The target is a bacterial toxin.

Target sequence: MRVVKETFGFDWDEGNREKPRSHGLTPEETEEAFFDENKVAFADWKHSAKEQRITLLGKTKKGRLLNITYMIRAKKIRIITARPINRKEVALYEKAA

Starting nanobody, numbered sequentially along the chain: QVQLVETGGGLVQAGGSLRLSCATSGFLSSINWSGWYRQAPGKERELVASILSSGYTKYADSVKGRFTISRDNAKNTISLEMNSLKPDDTAVYYCNIILKSPFAESNWGQGTQVTVSS

This is the structural model for those sequences.
Amino acid sequence: MRVVKETFGFDWDEGNREKPRSHGLTPEETEEAFFDENKVAFADWKHSAKEQRITLLGKTKKGRLLNITYMIRAKKIRIITARPINRKEVALYEKAA
Amino acid sequence: QVQLVETGGGLVQAGGSLRLSCATSGFLSSINWSGWYRQAPGKERELVASILSSGYTKYADSVKGRFTISRDNAKNTISLEMNSLKPDDTAVYYCNIILKSPFAESNWGQGTQVTVSS
């Protein structure tokens, strides 16, 4: 398995680089959740299929559970928001196989 | 990349039932999320039903109680059972998925037409 930076191709720029930091997360820590073998992802109901956003529930290397909203843009993962998971979401994560 | 093929559409009278199927080229065990969308002429494609790998389901208010989404891992299919159909349900229906791997892409299929006559 390739490392996160090379395998997933994340799209960071001035517009989203600071989004994770509003919740005490680094970009690197946020990317770790995408490597969680138990992660769950689902489509965002409120956005059109043309600009589909995906919510990911995933765990960092240190075990921190995150809720990440992202989209695929130019075949790269562009993170929109990242925050700690909430109580309702824990059940969704723990039941994922 | 995973390919999706929708079948089971057709012409039905209002109050009738249809069962749609979405065949996937990959194993359902590699799929985190599956959804059925529909697109009526001149409208945006809208999500009407979804199911997580855990079995957790969610429905649009307009179809709640009438539509049921399900997975069959043995057949690699995602199904939509549609009951009490209304003319407003007329649309092309598409399935889509989100894979466990974030680099694996799925493409929209050609869809299956559902036409509900009054």
């Amino acid at each position: 398995m390739r490392v996160v930076k090379e395998t997933f191709g994340f799209d960071w720029d001035e517009g989203n680089r600071e989004k994770p930091r509003s919740h005490g997360l680094t970009p690197e820590e946020t990317e770790e959740a995408f490597f969680d073998e138990n992660k769950v992802a689902f489509a965002d109901w409120k956005h059109s299929a043309k600009e589909q956003r995906i919510t990911l529930l995933g765990k960092t290397k240190k075990g921190r559970l995150l809720n990440i909203t992202y989209m695929i843009r130019a075949k790269k993962i562009r993170i929109i928001t990242a925050r700690p998971i909430n109580r309702k979401e824990v059940a969704l994560y723990e039941k994922a196989a | 990349q995973v390919q999706l093929v929708e079948t089971g559409g057709g012409l039905v009278q209002a109050g009738g039932s249809l069962r749609l199927s979405c065949a996937t080229s990959g194993f359902l065990s590699s799929i985190n999320w599956s959804g059925w969308y529909r697109q009526a002429p001149g409208k945006e494609r809208e999500l009407v039903a979804s199911i997580l790998s855990s079995g957790y389901t969610k429905y649009a208010d307009s179809v709640k109680g009438r539509f049921t989404i399900s997975r069959d891992n043995a057949k690699n299919t995602i199904s939509l059972e549609m009951n009490s159909l209304k003319p407003d349900d007329t649309a092309v229906y598409y399935c889509n998925i989100i894979l466990k791997s974030p680099f694996a892409e799925s493409n929209w299929g050609q869809g299956t037409q559902v036409t509900v006559s009054s």

All structures and binding outcomes here are computed, and none has been measured.

What does N32D+Y56L+F103Y do to the starting nanobody? N32 in CDR1 rests on the toxin's V40, Y56 in CDR2 on its L92, and F103 in CDR3 on its F8 and G9.

Prediction: The mutant is computed to be neutral, so the starting design remains the incumbent. D32 adds a hydrogen bond to the toxin's A41 backbone, L56 only grazes L92, and Y103 keeps F8. Small gains and losses may cancel.

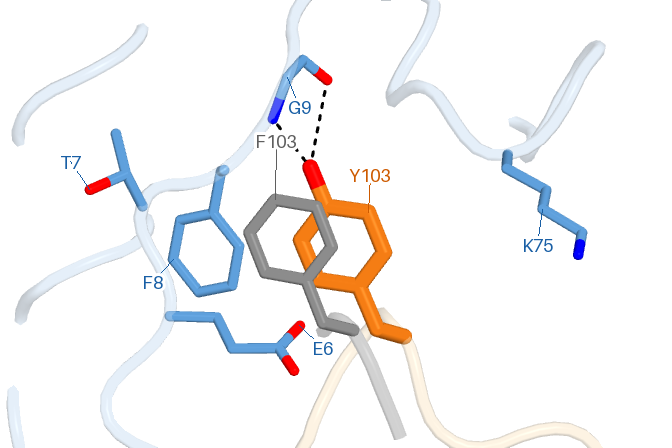
F103Y near the toxin's F8 and G9, with the old side chain gray, the new one orange and toxin residues blue. Each close-up shows one of several predicted models, with close polar atoms joined by dashes; the description keeps to bonds found in a majority of the models.

How does I98M+F103Y+E105D fare? In CDR3, I98 lies against the toxin's F42, A43 and I54, F103 meets F8 and G9, and E105 brushes K75.

Prediction: It underperforms in silico and cannot be placed reliably on the toxin. F103Y was tolerated before, so suspicion falls on the flexible methionine or the shortened acid.

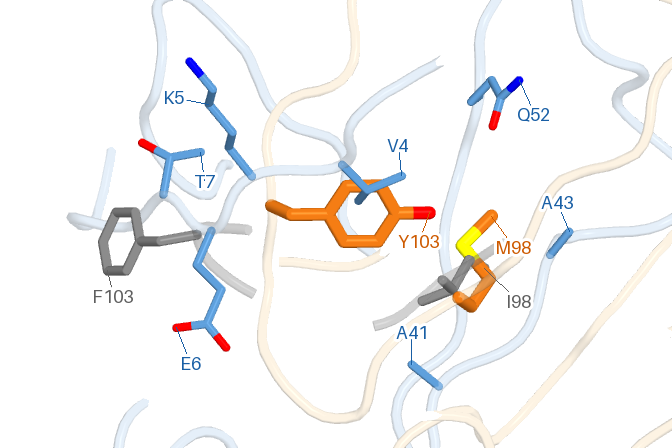
F103Y and I98M, with toxin residues including E6, A41, A43 and Q52.

What follows from W33L+K58W+F103S? W33 in CDR1 covers the toxin's F42 and A43, K58 in CDR2 lies along its W45, and F103 meets its F8 and G9.

Prediction: These replacements are predicted to impair binding severely, leaving no dependable binding mode. Removing two aromatic rings probably costs buried surface, and a tryptophan may crowd position 58.

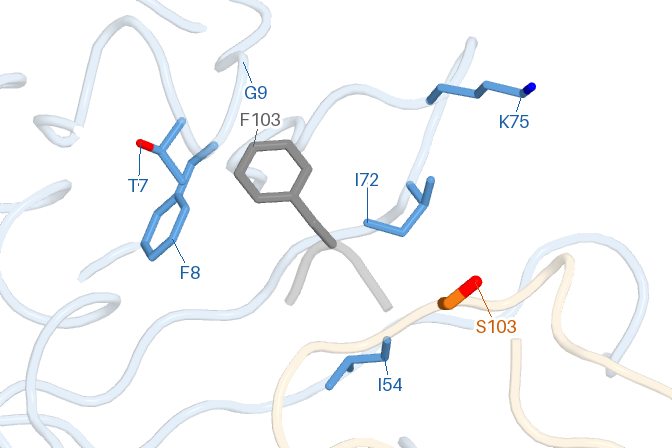
F103S laid onto the incumbent's pose, near the toxin's F8, G9 and I72.

What about W33P+P102I? W33 sits on the toxin's F42 and A43, and P102 in CDR3 on its F34 and I77.

Prediction: The pair is computed to be strongly unfavorable, and the complex is uncertain. Proline at 33 removes both a broad ring and a backbone hydrogen-bond donor, while losing proline at 102 could loosen CDR3.

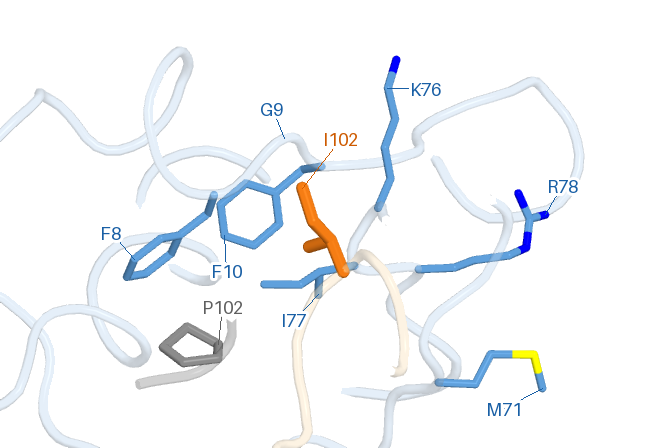
P102I laid onto the incumbent's pose, near the toxin's F8, F10 and I77.

How does S50N+L52H+K100Y compare? In CDR2, S50 grazes the toxin's W45 and L52 contacts its V40 and F42. In CDR3, K100 makes a backbone hydrogen bond to its K39.

Prediction: The mutant underperforms badly in silico, with no trustworthy placement. Polar histidine may suit the greasy V40 and F42 surface poorly, though the other replacements could also be responsible.

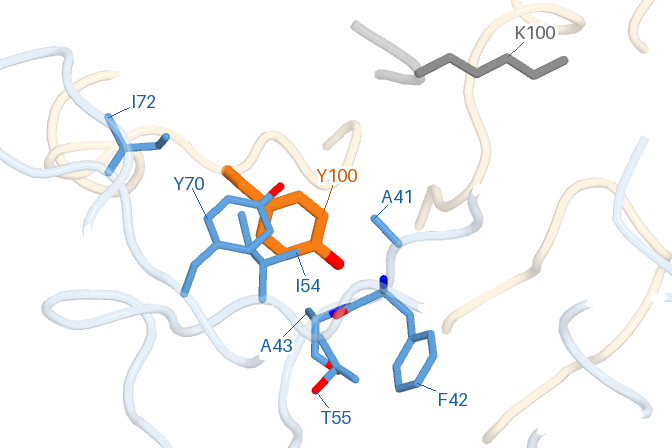
K100Y laid onto the incumbent's pose, near the toxin's A41, I54 and Y70.

What happens with L52E+E105M? L52 leans on the toxin's V40 and F42, while E105 just reaches its K75.

Prediction: This is predicted to impair binding. E52 finds no lasting partner, and the nanobody shifts. M105 meets the toxin's I72 and bonds backbone to backbone with its K5, but contacts with its A49, L92 and F8 disappear. Putting a charge beside a hydrophobic patch is a plausible cause.

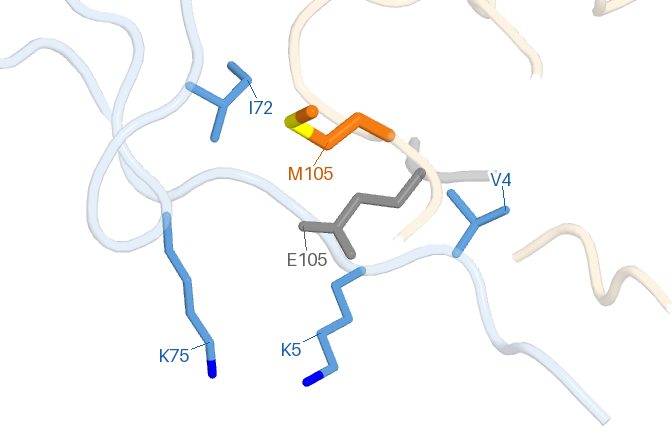
E105M with the toxin's V4, K5, I72 and K75.

Where does S54V+Y56L+I98N lead? In CDR2, S54 touches the toxin's K95 and Y56 its L92, while I98 sits against its F42, A43 and I54.

Prediction: It is computed to be highly unfavorable and yields no credible complex. Y56L was tolerated earlier. The likeliest problem is polar asparagine among nonpolar strand residues, although S54V is not cleared.

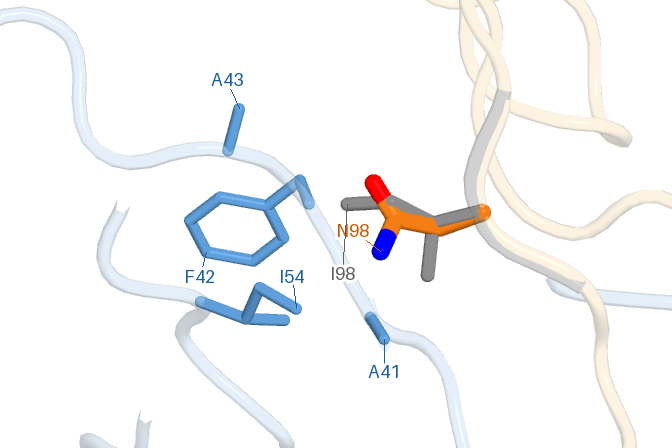
I98N laid onto the incumbent's pose, near the toxin's F42, A43 and I54.

What is the effect of N32Q+P102L? N32 rests on the toxin's V40, and P102 on its F34 and I77.

Prediction: The mutant matches the incumbent in silico and is not kept. The longer Q32 hydrogen-bonds to the toxin's backbone at K39 and A41. L102 contacts its F34 and K39 and makes a backbone bond to Y70. The contacts do not explain why these additions bring no gain.

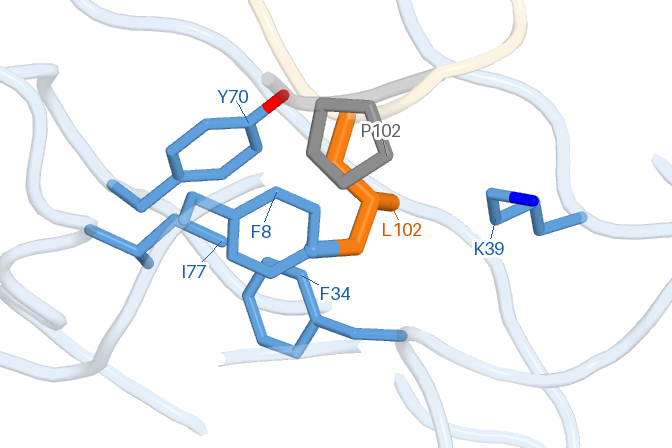
P102L with the toxin's F34, K39, Y70 and I77.

And N32Q+P102Q+S106P? N32 touches the toxin's V40 and P102 its F34 and I77, while S106 in CDR3 has no regular partner.

Prediction: The combination is predicted to improve binding and becomes the incumbent. Q32 again bonds to the toxin's K39 and A41 backbone. Q102 holds no stable contact, P106 meets the toxin's Q52, and the nanobody's F103 moves from F8 to the toxin's F34, K39 and L56. Since N32Q also appeared in a neutral mutant, the gain may lie in a reshaped CDR3 that buries F103 better.

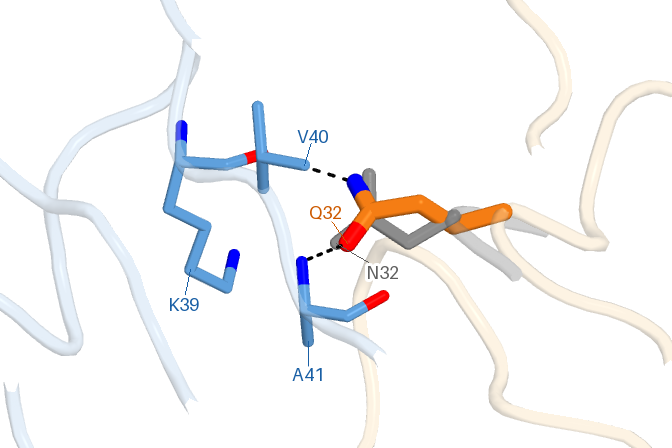
N32Q with the toxin's K39, V40 and A41.

What does S50M+L52V+P106Q do to this incumbent? S50 grazes the toxin's W45, L52 lightly touches its V40, A41, F42 and L92, and P106 rests on its Q52.

Prediction: The set is computed to be unfavorable. The nanobody shifts, and M50 reaches the toxin's F42 and W45, but V52 only skims V40 and L92, and Q106 loses Q52. Methionine's added surface apparently fails to offset the other changes.

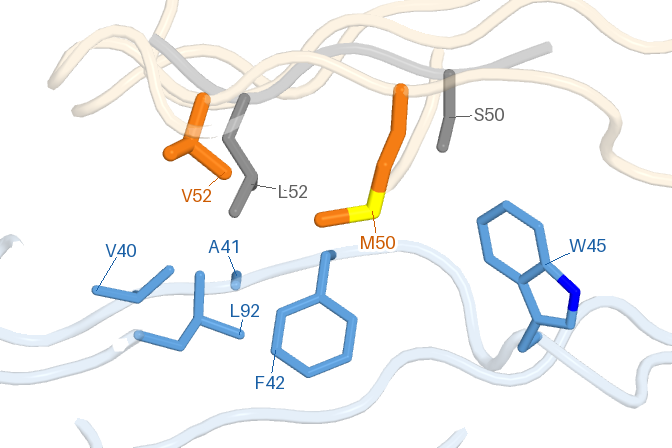
L52V and S50M with the toxin's V40, F42, W45 and L92.

How does S54D+K58L+P106R fare? S54 brushes the toxin's K95 and A96, K58 lies along its W45, and P106 meets its Q52.

Prediction: A large drop is predicted, with the mutant underperforming in silico and lacking a reliable orientation. Lysine's long chain and charged tip can suit a tryptophan ring, so K58L may matter, but two new charges arrive with it.

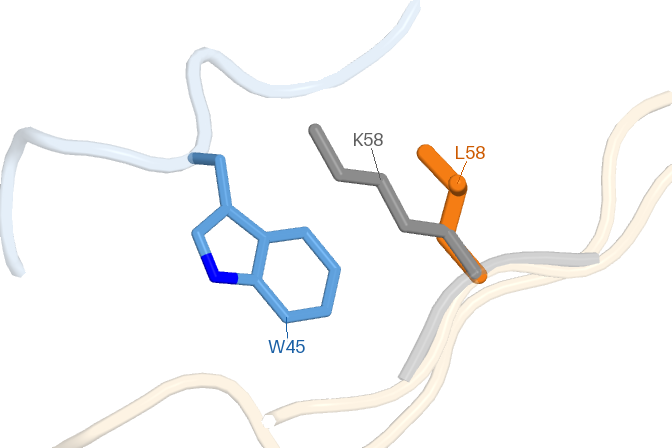
K58L laid onto the incumbent's pose, beside the toxin's W45.

What comes of Y56L+Y59H+P106A? Y56 contacts the toxin's L92, Y59 in CDR2 grazes its W45, and P106 meets its Q52.

Prediction: Binding is predicted to be about unchanged, and the incumbent stays. L56 and H59 touch the toxin only lightly. The nanobody shifts so that its A106, L99 and Q102 reach the toxin's V4, perhaps compensating for lost contacts with V40 and I72. Proline at 106 therefore seems replaceable.

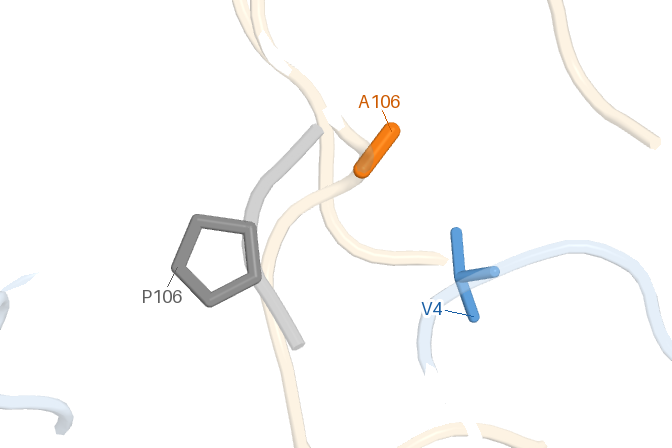
P106A beside the toxin's V4, with the old binder laid onto the new pose.

What about I98S+F103Y? I98 contacts the toxin's A41, F42, A43 and I54, and F103 now nestles among its F34, K39, L56, Y70 and I77.

Prediction: The pair is predicted to impair binding greatly, and no placement is convincing. Serine probably leaves a hydrophobic patch uncovered. Tyrosine was tolerated when residue 103 lay by the toxin's F8, but its hydroxyl may fit this site less well.

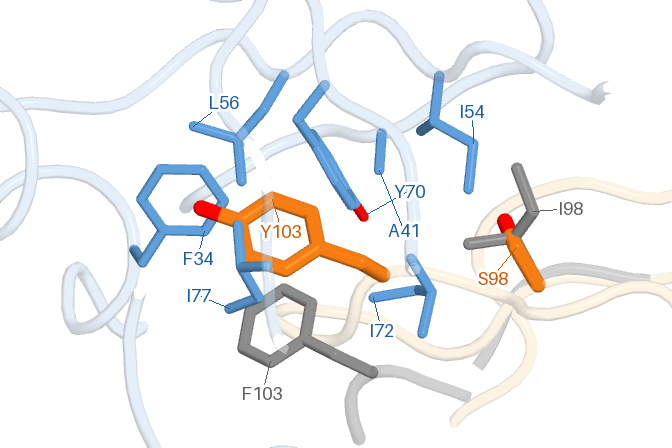
F103Y and I98S laid onto the incumbent's pose, near the toxin's F34, I54, L56 and Y70.

How does L52I+Y59F+Q102I compare? L52 skims the toxin's V40, A41, F42 and L92, Y59 grazes its W45, and Q102 has no fixed partner.

Prediction: This mutant underperforms in silico. I52 keeps only a light touch on the toxin's L92, and F59 still grazes W45. I102 reaches the toxin's E6, while F103 loses the toxin's L56. As with valine, branching near the backbone may fit position 52 poorly, though CDR3 is disturbed too.

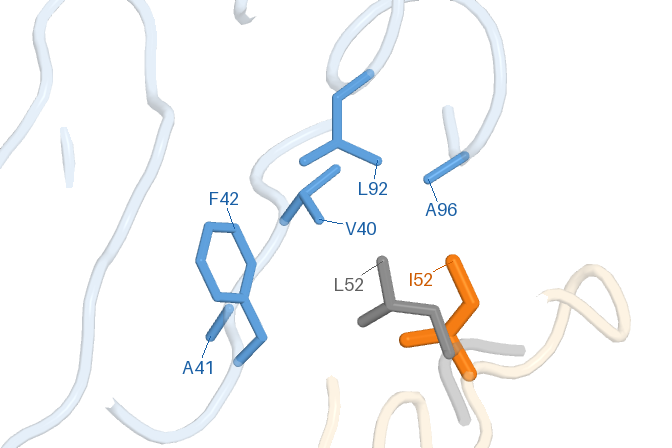
L52I with the toxin's V40, F42, L92 and A96.

What happens with S50G+E105T? S50 just reaches the toxin's W45, while E105 lies on its I72 and hydrogen-bonds to its K75 backbone.

Prediction: The replacements are computed to be very unfavorable, leaving the binding mode unresolved. Threonine may be too short for the contacts E105 makes, and glycine could loosen the strand leading into CDR2.

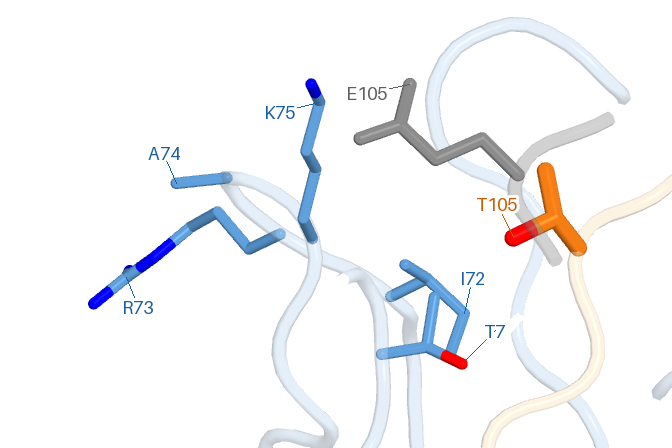
E105T laid onto the incumbent's pose, near the toxin's I72 and K75.

What is the effect of G55R+Y56F? In CDR2, G55 has no consistent partner, and Y56 rests on the toxin's L92.

Prediction: The mutant outperforms the incumbent in silico and takes its place. R55 brushes the toxin's K95, and F56 lies against K95 and A96. The nanobody's S53 gains a hydrogen bond to the A96 backbone, and its L52 settles onto the toxin's F42. CDR2 seems to sit more snugly against the toxin's C-terminal helix, though neither replacement can be credited alone.

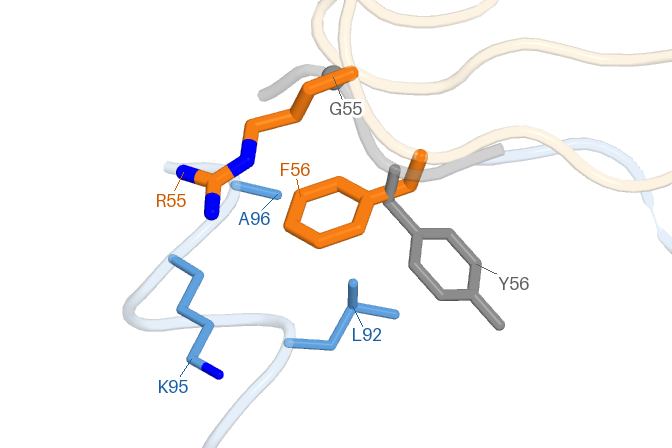
Y56F and G55R with the toxin's L92, K95 and A96.

What does S50D+A104P+E105R do? S50 grazes the toxin's W45, A104 in CDR3 brushes its E6 and I72, and E105 contacts its I72 and the K75 backbone.

Prediction: This is computed to be favorable, and all three replacements are kept. D50 hydrogen-bonds to the toxin's W45. P104 fits against its K39, A41 and L56 and makes a backbone bond to Y70, while R105 retains I72. As the nanobody shifts, S101 takes over K100's bond to the toxin's K39, and Q102 reaches the toxin's F35. Aspartate suits the NH of a tryptophan ring and proline may brace CDR3, but their shares cannot be separated.

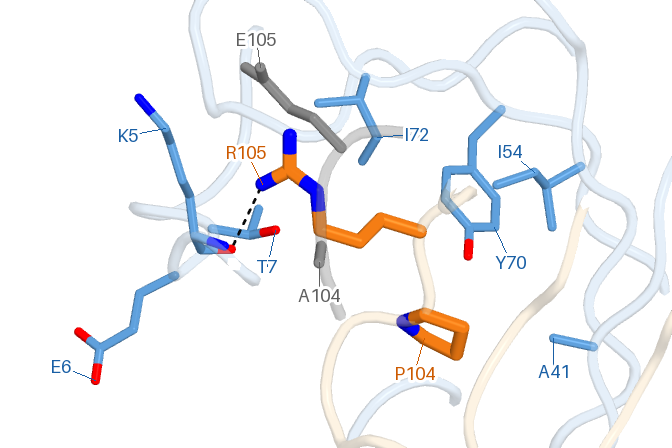
A104P and E105R near the toxin's A41, Y70 and I72, with the old binder laid onto the new pose.

The best design overall is this last incumbent, N32Q+S50D+G55R+Y56F+P102Q+A104P+E105R+S106P, which far outperforms the start in silico and has a confidently modelled interface.

Its sequence: QVQLVETGGGLVQAGGSLRLSCATSGFLSSIQWSGWYRQAPGKERELVADILSSRFTKYADSVKGRFTISRDNAKNTISLEMNSLKPDDTAVYYCNIILKSQFPRPNWGQGTQVTVSS

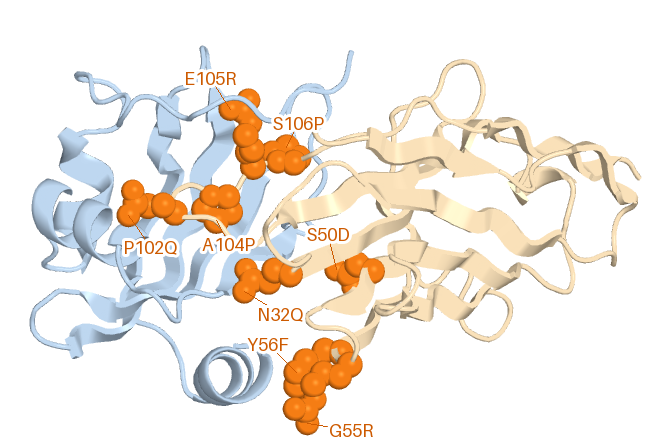
The whole final complex, with the toxin pale blue, the nanobody pale orange and the side chains that differ from the start as orange spheres.

The predictions favor hydrophobic cover for the toxin's strand residues V40, F42, A43 and I54, supplied by the nanobody's W33, L52 and I98. In CDR3 they favor F103 against the toxin's F10, F34, F35 and I77, with proline at 104 and a long side chain at 105 reaching its I72.

Around this core, they favor hydrogen-bonding groups: Q32 for the toxin's K39 and A41 backbone, D50 for its W45, and Y37 and N96 for its Q52. K58 also flanks the toxin's W45. At the toxin's C-terminal helix, F56 covers L92 and K95 while S53 and R55 bond to the backbone.

The predictions disfavor polar or β-branched residues at nanobody position 52, shorter side chains at 105, and the replacements tried at 33, 54, 58 and 98. Because every mutant combines replacements, these preferences are inferences about individual positions.